The target was Leucine-rich repeat-containing protein 1 from Trichoplax sp. H2, possibly a single domain of it, and the binder was a helical miniprotein of 87 residues.

Target sequence: GPLGSTIITSLQRKEGHSLGFSITGGFKQADGQYSGIYISKIAKDSIAAVDGKLSAGDILLKINDESMTNVPHSRAVQMLRSEGKIITIVASRQQ

Starting binder sequence: SEKERRVVIIAAVELYNNLSREELKKLKKLVKKARKGNKKDKKKARKYIIELFRKYGGVLFDSEEEAREWLDALIIELDIVIKILKR

Folding the sequences together gives this model.
């Protein structure tokens, strides 16, 4: 929709292959809260690119049922590098 | 792409807003040299930017090549942000 849409996708990890999306954000702010975490790029020919549902500019809301709002960048990285075969991403796409 | 550039601009503004005066002065010098520059100058700027992200917030890159490309784009946007915001 015109104000935003929610994307939900599950990506299956493959040994020796990255998921293929880059993130930025999770900056600590003066009030002690953390800024949003954005997908900065989807790598060509990656698991995420083949899946086709995520794109640059999407804001991460959840990884595997863990909220990605108001969390440091390091938490998002930790969740993206977890050892599970399936990783479920909930993201918001703004217009 | 325009979506990728928009994220780079957001990252540039967020980083800029976190910096101390001393960090901003150092970043400004490195960015200016990197914009004129050779590979060594760009590498110095990228290295310092990574230190700042480690301190204030971060990035995760899919590959070393994507990191280099993304940080070089960020250097361009930082040069613009620094000139416009004039802190």
């Amino acid at each position: 929709g015109p104000l935003g849409s929610t994307i939900i996708t599950s990506l299956q990890r493959k040994e020796g292959h990255s998921l293929g999306f880059s993130i930025t954000g999770g900056f600590k702010q003066a009030d002690g809260q953390y800024s949003g975490i954005y997908i900065s790029k989807i790598a060509k020919d990656s698991i995420a690119a083949v899946d086709g549902k995520l794109s640059a500019g999407d804001i991460l809301l959840k990884i595997n049922d863990e909220s990605m709002t108001n969390v440091p960048h390091s938490r998002a990285v930790q969740m993206l590098r977890s050892e599970g075969k399936i990783i479920t991403i909930v993201a918001s796409r703004q217009q | 792409s325009e979506k990728e550039r928009r994220v780079v601009i957001i990252a540039a503004v967020e980083l800029y807003n976190n910096l101390s005066r001393e960090e901003l002065k150092k970043l400004k010098k490195l960015v200016k040299k990197a914009r004129k520059g050779n590979k060594k100058d760009k590498k110095k700027a990228r290295k310092y930017i990574i230190e700042l992200f480690r301190k204030y917030g971060g990035v995760l890159f899919d590959s070393e090549e994507e990191a280099r490309e993304w940080l070089d784009a960020l250097i361009i946007e930082l040069d613009i942000v620094i000139k416009i915001l004039k802190r």

The site on the target included the strand from Phe21 to Thr24, the following loop bearing Phe27, a second strand from Tyr38 to Lys41, and the helical residue His73. Every structure and outcome here was computed, and none was measured. Substitutions were all in the binder, each made on the best design so far, called the working design.

## Design 1: Gly58Val

Gly58Val was predicted to be harmful. The backbone of this loop glycine had hydrogen-bonded to target Gly25 and His73, whereas the valine variant gave no reliable complex. A branched side chain may have crowded that close approach or restricted the loop's shape. The starting sequence was kept.

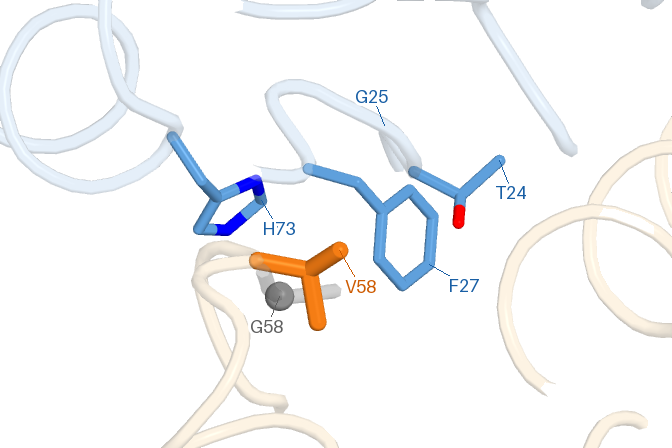
Gly58Val overlaid on the earlier pose near target Thr24, Gly25, Phe27 and His73, with the old side chain gray, the new one orange and target residues blue. Each close-up shows one of several predicted models, with close polar atoms joined by dashes; some don't hold up in repeat predictions, and the text doesn't count them.

## Design 2: Ala11Met

Ala11Met was predicted to be highly advantageous. In the first helix, alanine had only grazed target Thr24 and Phe27, while methionine packed against Thr24, Gly25 and Tyr38. Its long, flexible, nonpolar side chain probably filled unused space, outweighing the loss of backbone hydrogen bonds from binder Gly58 and Val59 to target His73. This became the working design.

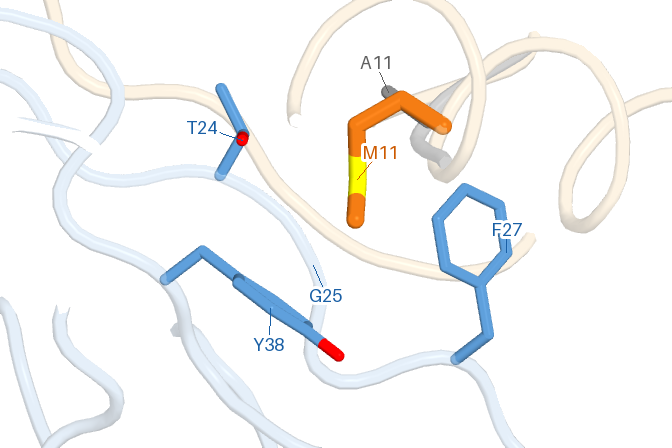
Ala11Met with target Thr24, Gly25, Phe27 and Tyr38.

## Design 3: Lys3Arg + Arg6Met + Asp62Glu

Lys3Arg + Arg6Met + Asp62Glu was predicted to be helpful. Arg3 kept the contact with target Ala56 and added one with Arg93, despite their like charges, while Met6 remained peripheral. Glu62 retained target Ser18 and Gly20 as partners but gave up Ala43 and a backbone hydrogen bond to Ser22. Binder Glu69 also lost its salt bridge to target Lys41. These mixed changes did not explain the gain. All three substitutions were carried forward.

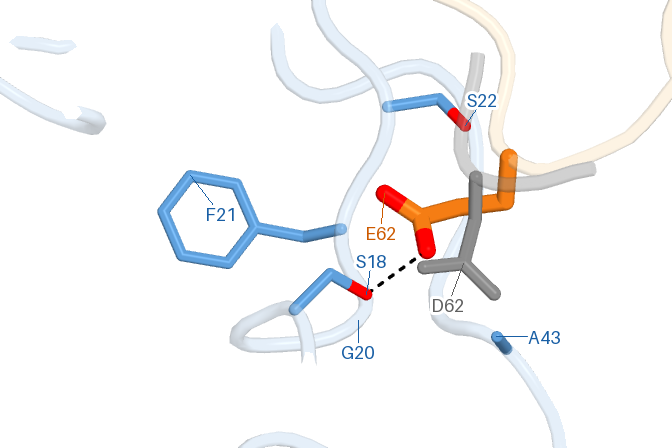
Asp62Glu with target Ser18, Gly20, Phe21, Ser22 and Ala43.

## Design 4: Glu4Phe + Phe61Lys + Glu62Gln

Glu4Phe + Phe61Lys + Glu62Gln was predicted to be very damaging, and was dropped. No convincing pose emerged. Glu4 had lain against target Lys41 and Glu62 had hydrogen-bonded to target Ser18, so removing both acids may have mattered. Phe61 had hardly met the target but might have supported the binder's loop.

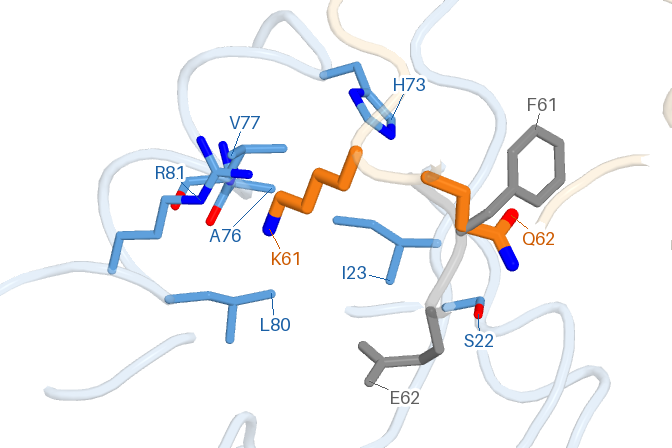
Glu62Gln and Phe61Lys overlaid on the earlier pose near target Ser22, Ile23, His73 and Val77.

## Design 5: Glu4Asp + Asn18Gln + Val59Asn

For Glu4Asp + Asn18Gln + Val59Asn, the predicted effect was severely harmful. The complex could not be modelled confidently, and the set was discarded. Two substitutions merely changed side-chain length, while the third put a polar amide where valine had packed on target Thr24. That was a plausible cause, though never tested alone.

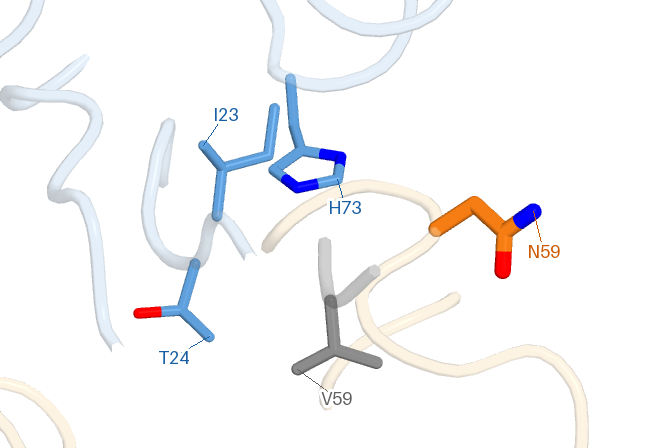
Val59Asn overlaid on the earlier pose near target Ile23, Thr24 and His73.

## Design 6: Leu15Lys + Leu60Ile + Glu62Arg

Leu15Lys + Leu60Ile + Glu62Arg was predicted to be highly damaging, leaving the working design unchanged. No dependable pose was found. Lysine put a charge where leucine had packed on target Phe27, and arginine reversed the charge beside target Ser18. Isoleucine added branching next to a backbone that had paired with target Ile23. Any of these could have contributed.

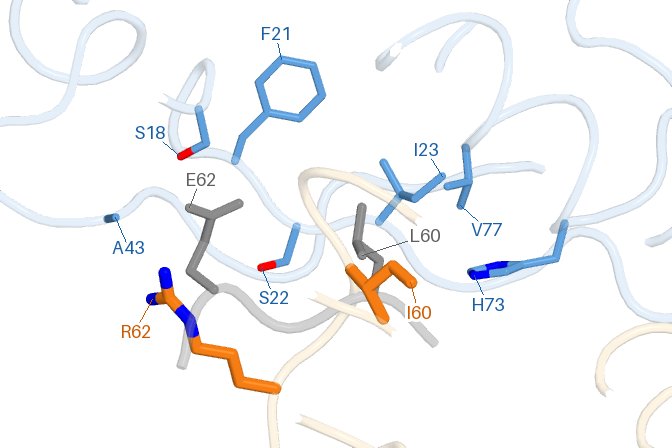
Leu60Ile and Glu62Arg with target Ser18, Ser22, Ile23, Ala43 and Val77.

## Design 7: Glu62Ala

On its own, Glu62Ala was predicted to be harmful. Alanine packed on target Gly20 and Phe21 and made a backbone hydrogen bond to Ser22, but the bond to Ser18 disappeared, as did binder Glu66's bond to Ser22. New salt bridges from binder Glu4 and Glu69 to target Lys41 apparently did not compensate. Glutamate stayed.

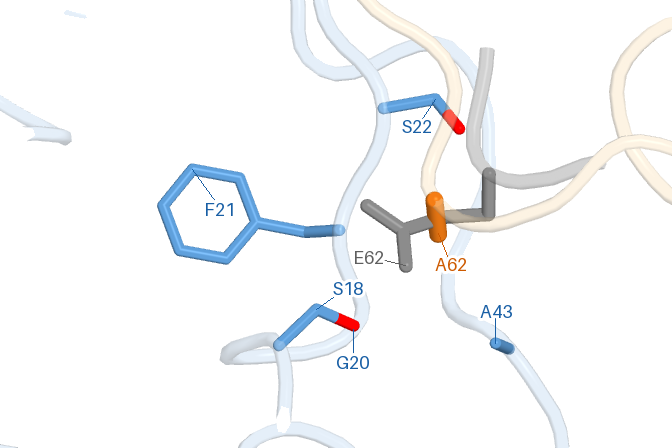
Glu62Ala with target Ser18, Gly20, Phe21, Ser22 and Ala43.

## Design 8: Asn17Arg + Asn18His + Leu60Ser

Asn17Arg + Asn18His + Leu60Ser was predicted to be advantageous. His18 turned a glancing contact into packing on target Phe27 and a hydrogen bond to the Lys28 backbone. Ser60 gave up leucine's packing on target Ile23 and Val77, but kept the backbone pairing and added a side-chain bond to the Ile23 backbone. Position 17 had no steady contact before or after. Binder Gly58 and Val59 gained backbone bonds to target Thr24 and His73, respectively. The credit could not be divided, and all three entered the working design.

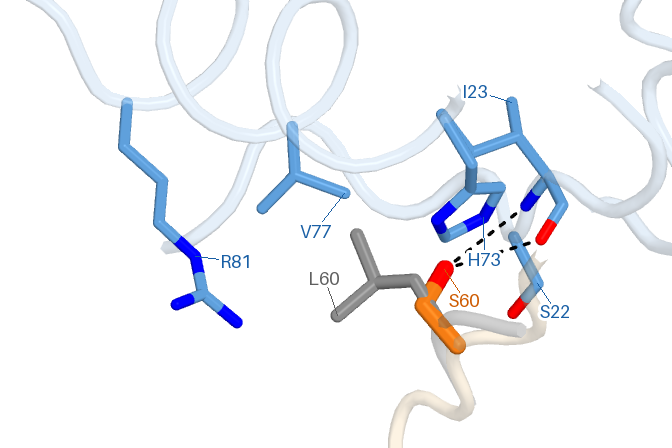
Leu60Ser with target Ser22, Ile23, His73, Val77 and Arg81.

## Design 9: Glu4Asp + Phe61Val + Glu69Leu

Glu4Asp + Phe61Val + Glu69Leu was predicted to be very harmful and was set aside. The original residues had only brushed the target, around Lys41 and Ser22, so their contacts did not explain the lack of a credible pose. Shrinking Phe61 may have disturbed the binder's own packing.

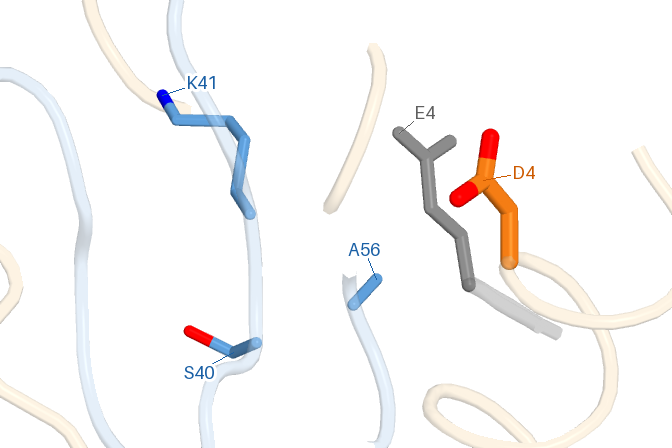
Glu4Asp with target Ser40, Lys41 and Ala56.

## Design 10: Arg3Trp + Glu14Phe + Leu15Phe

Arg3Trp + Glu14Phe + Leu15Phe was predicted to do severe damage and was not retained. Arg3 had rested on target Ala56 and Arg93, and Glu14 and Leu15 on target Phe27. With three aromatic replacements, the binder had no reliable placement. Rings can stack well on phenylalanine, but Phe27 was already surrounded and may have had no room for more.

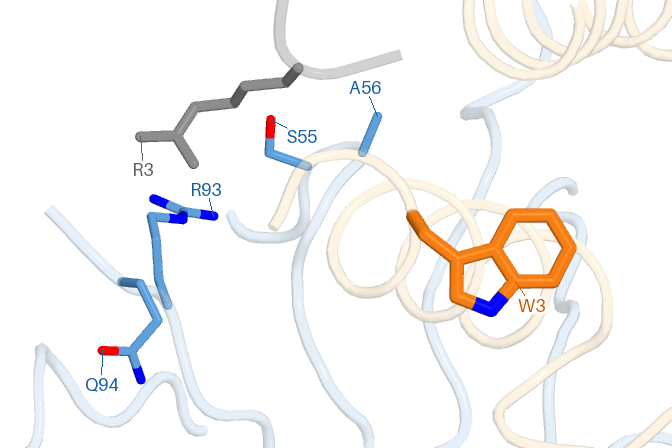
Arg3Trp overlaid on the earlier pose near target Ser55, Ala56, Arg93 and Gln94.

## Design 11: Glu4Lys + Gly58Gln + Val59Tyr

Glu4Lys + Gly58Gln + Val59Tyr was predicted to be strongly damaging, and the working design stood. The pose became uncertain. Two larger side chains had entered the loop that lay against target Thr24, Gly25 and His73, plausibly crowding it. Lys4 also brought positive charge near target Lys41.

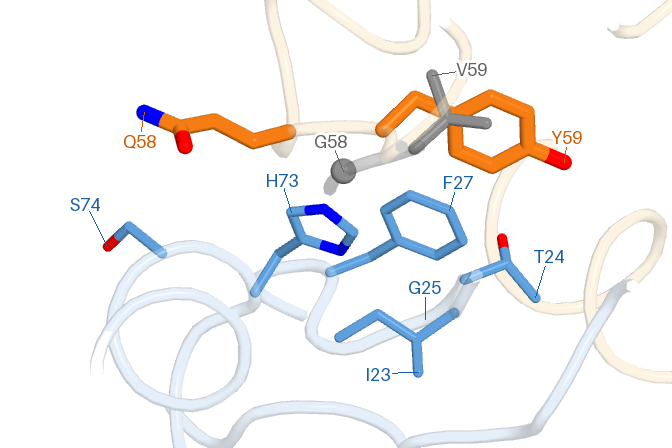
Val59Tyr and Gly58Gln with target Thr24, Gly25, Phe27 and His73.

## Design 12: Leu15Tyr + Lys55Glu + Ser60Ile

With Leu15Tyr + Lys55Glu + Ser60Ile, the prediction was of great harm, and none was kept. No trustworthy complex resulted. Tyrosine added bulk beside target Phe27, and isoleucine removed the hydroxyl bonded to target Ile23, while Lys55 had made no lasting contact. Since leucine had been accommodated at position 60, isoleucine's shape was a likelier problem than its nonpolar character.

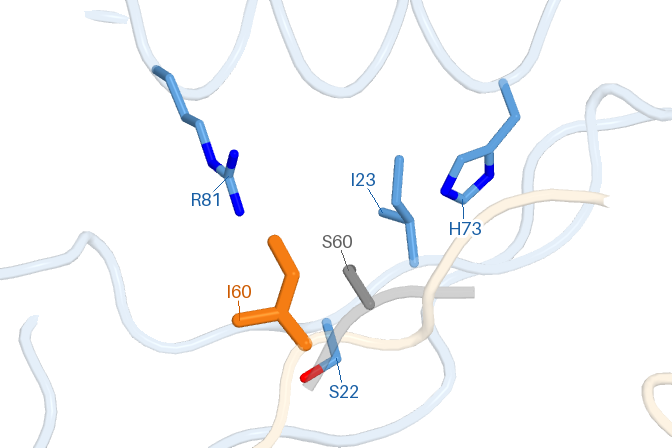
Ser60Ile with target Ser22, Ile23, His73 and Arg81.

## Design 13: Arg3Asn + Glu4Ile + Leu15Pro

Arg3Asn + Glu4Ile + Leu15Pro was predicted to be very damaging and was abandoned. The model settled on no convincing arrangement. Proline lacks the backbone NH that a helix needs, so it may have distorted the first helix at target Phe27. The other substitutions shortened the side chain beside target Arg93 and removed an acid near Lys41.

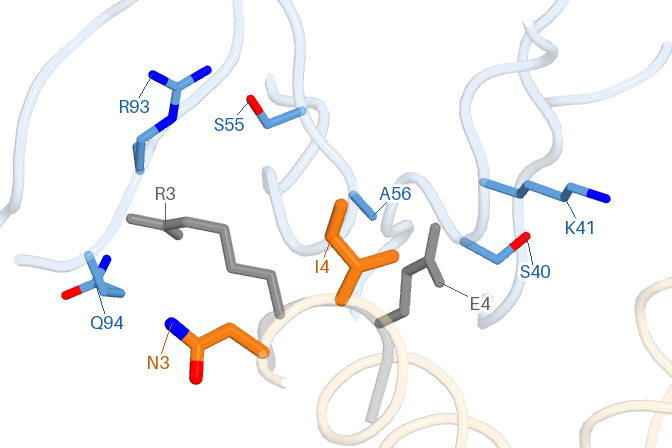
Arg3Asn and Glu4Ile with target Ser40, Lys41, Ala56 and Arg93.

## Design 14: Glu4Leu + Leu15Ala + Gly58Leu

The combination Glu4Leu + Leu15Ala + Gly58Leu was predicted to be highly harmful and went no further. Its binding pose was unresolved. Alanine offered target Phe27 less surface than leucine had, and position 4 again lost its charge. As with valine and glutamine, a side chain at 58 may have obstructed the approach to target Gly25.

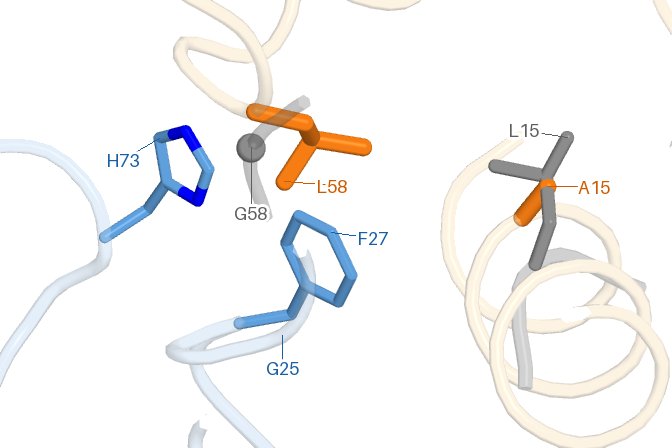
Gly58Leu and Leu15Ala with target Gly25, Phe27 and His73.

## Design 15: Val7Ser + Lys55Glu + Glu62Asn

Val7Ser + Lys55Glu + Glu62Asn was predicted to be severely damaging and was rejected. Asn62 kept the hydrogen bond to target Ser18 and added others to Ser22 and the Gly20 backbone. However, Ser7 held only target Tyr38 where valine had also covered Ser40, and binder Arg3 left target Ala56. Glu55 made no stable contact. Looser helix packing or the altered charges may have outweighed the extra hydrogen bonds.

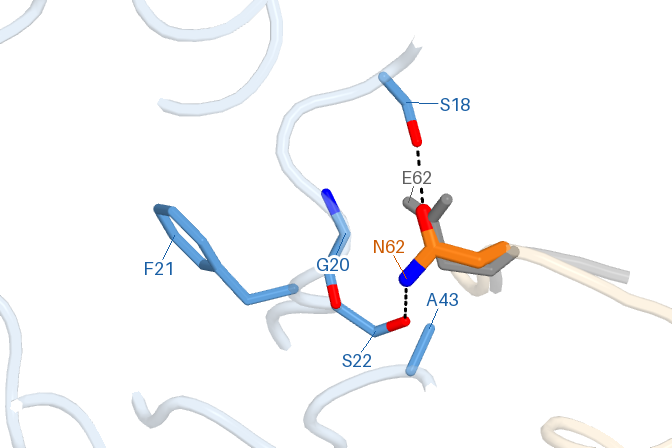
Glu62Asn with target Ser18, Gly20, Phe21, Ser22 and Ala43.

## Design 16: Trp70Asn

Trp70Asn alone was predicted to be very harmful. Tryptophan in the fourth helix had packed on target Thr24 and Ser40, whereas asparagine made no steady contact. Binder Val7 and Met11 both lost target Tyr38, and Met11 also lost Gly25, suggesting that the large ring supported neighbouring contacts too. Tryptophan was retained.

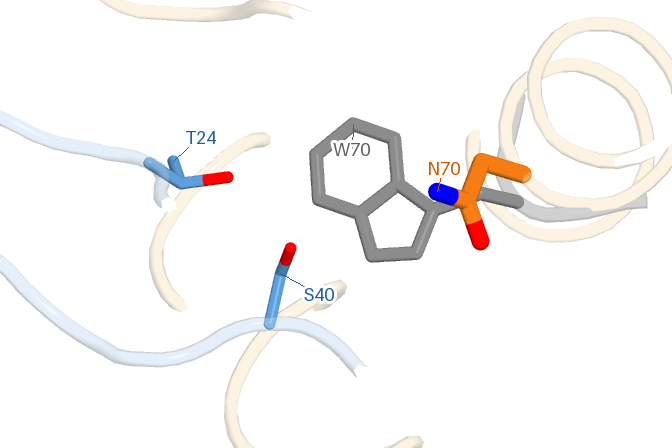
Trp70Asn with target Thr24 and Ser40.

## Design 17: Ser60Tyr + Glu62Ala + Glu66Asn

Ser60Tyr + Glu62Ala + Glu66Asn was predicted to be tolerated, with essentially no change. Tyr60 kept the backbone pairing with target Ile23 and packed on Ile23, Val77 and Leu80. Ala62 and Asn66 lost the side-chain hydrogen bonds to target Ser18 and Ser22. Because Glu62Ala alone had been harmful in an earlier background, the new packing may have offset a cost. The working design was not replaced.

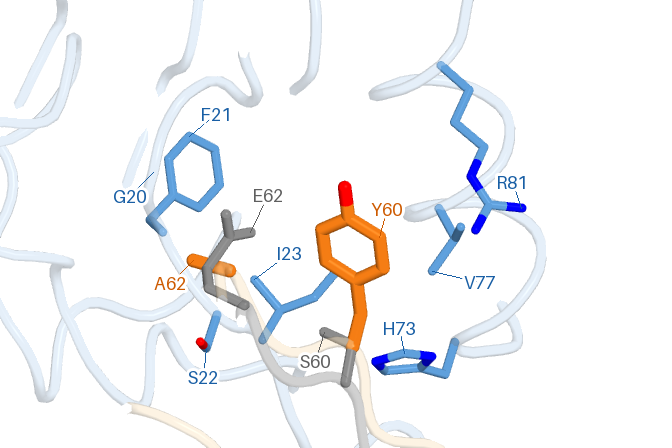
Ser60Tyr and Glu62Ala with target Gly20, Phe21, Ser22, Ile23 and Val77.

## Design 18: Lys55Arg + Gly57Leu + Glu66Ser

Lys55Arg + Gly57Leu + Glu66Ser was predicted to be strongly harmful and was not adopted. It yielded no reliable complex. Gly57 had skimmed target Gly25, Gly26, Phe27 and His73, where leucine might have clashed or strained the loop. Serine shortened the side chain that had reached target Ser22 and Lys41, while the change at 55 was conservative.

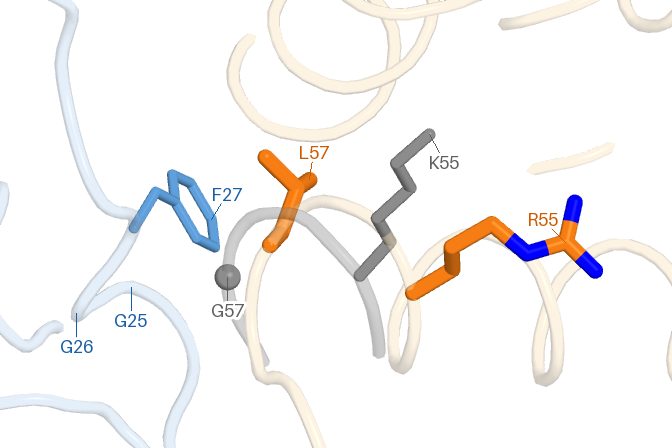
Gly57Leu and Lys55Arg with target Gly25, Gly26 and Phe27.

## The resulting binder

Design 8 was the best overall, carrying Lys3Arg + Arg6Met + Ala11Met + Asn17Arg + Asn18His + Leu60Ser + Asp62Glu. It was predicted to be far better than the start, with a confidently modelled interface.

Final binder sequence: SERERMVVIIMAVELYRHLSREELKKLKKLVKKARKGNKKDKKKARKYIIELFRKYGGVSFESEEEAREWLDALIIELDIVIKILKR

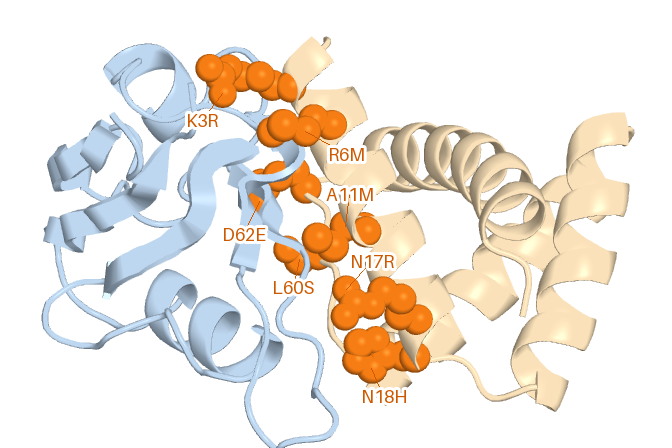
The final complex, with the target pale blue, the binder pale orange and side chains that differ from the start as orange spheres.

## What the target wants

The predictions favored nonpolar cover over target Thr24, Tyr38 and Ser40. Single substitutions supported a long methionine at binder position 11 and a large tryptophan at 70, with Val7 and Ile10 packing alongside. Target Phe27 was enclosed by binder Glu14, Leu15, His18, Phe53 and Tyr56.

They also favored a binder loop lying close along target Ile23 to Gly25, with glycine at 58 and its backbone free to pair. Position 60 accommodated serine, leucine or tyrosine, each preserving that pairing. Glutamates at 62 and 66 supplied hydrogen bonds to target Ser18 and Ser22, though both were dispensable in a design with Tyr60.

The clearest things to avoid were valine at 58, a small polar residue at 70 and, on its own, alanine at 62. Replacing Glu4, Leu15, Gly57, Val59 or Phe61, or placing isoleucine at 60, also accompanied poor predictions, but only in combinations, so those cautions were less certain.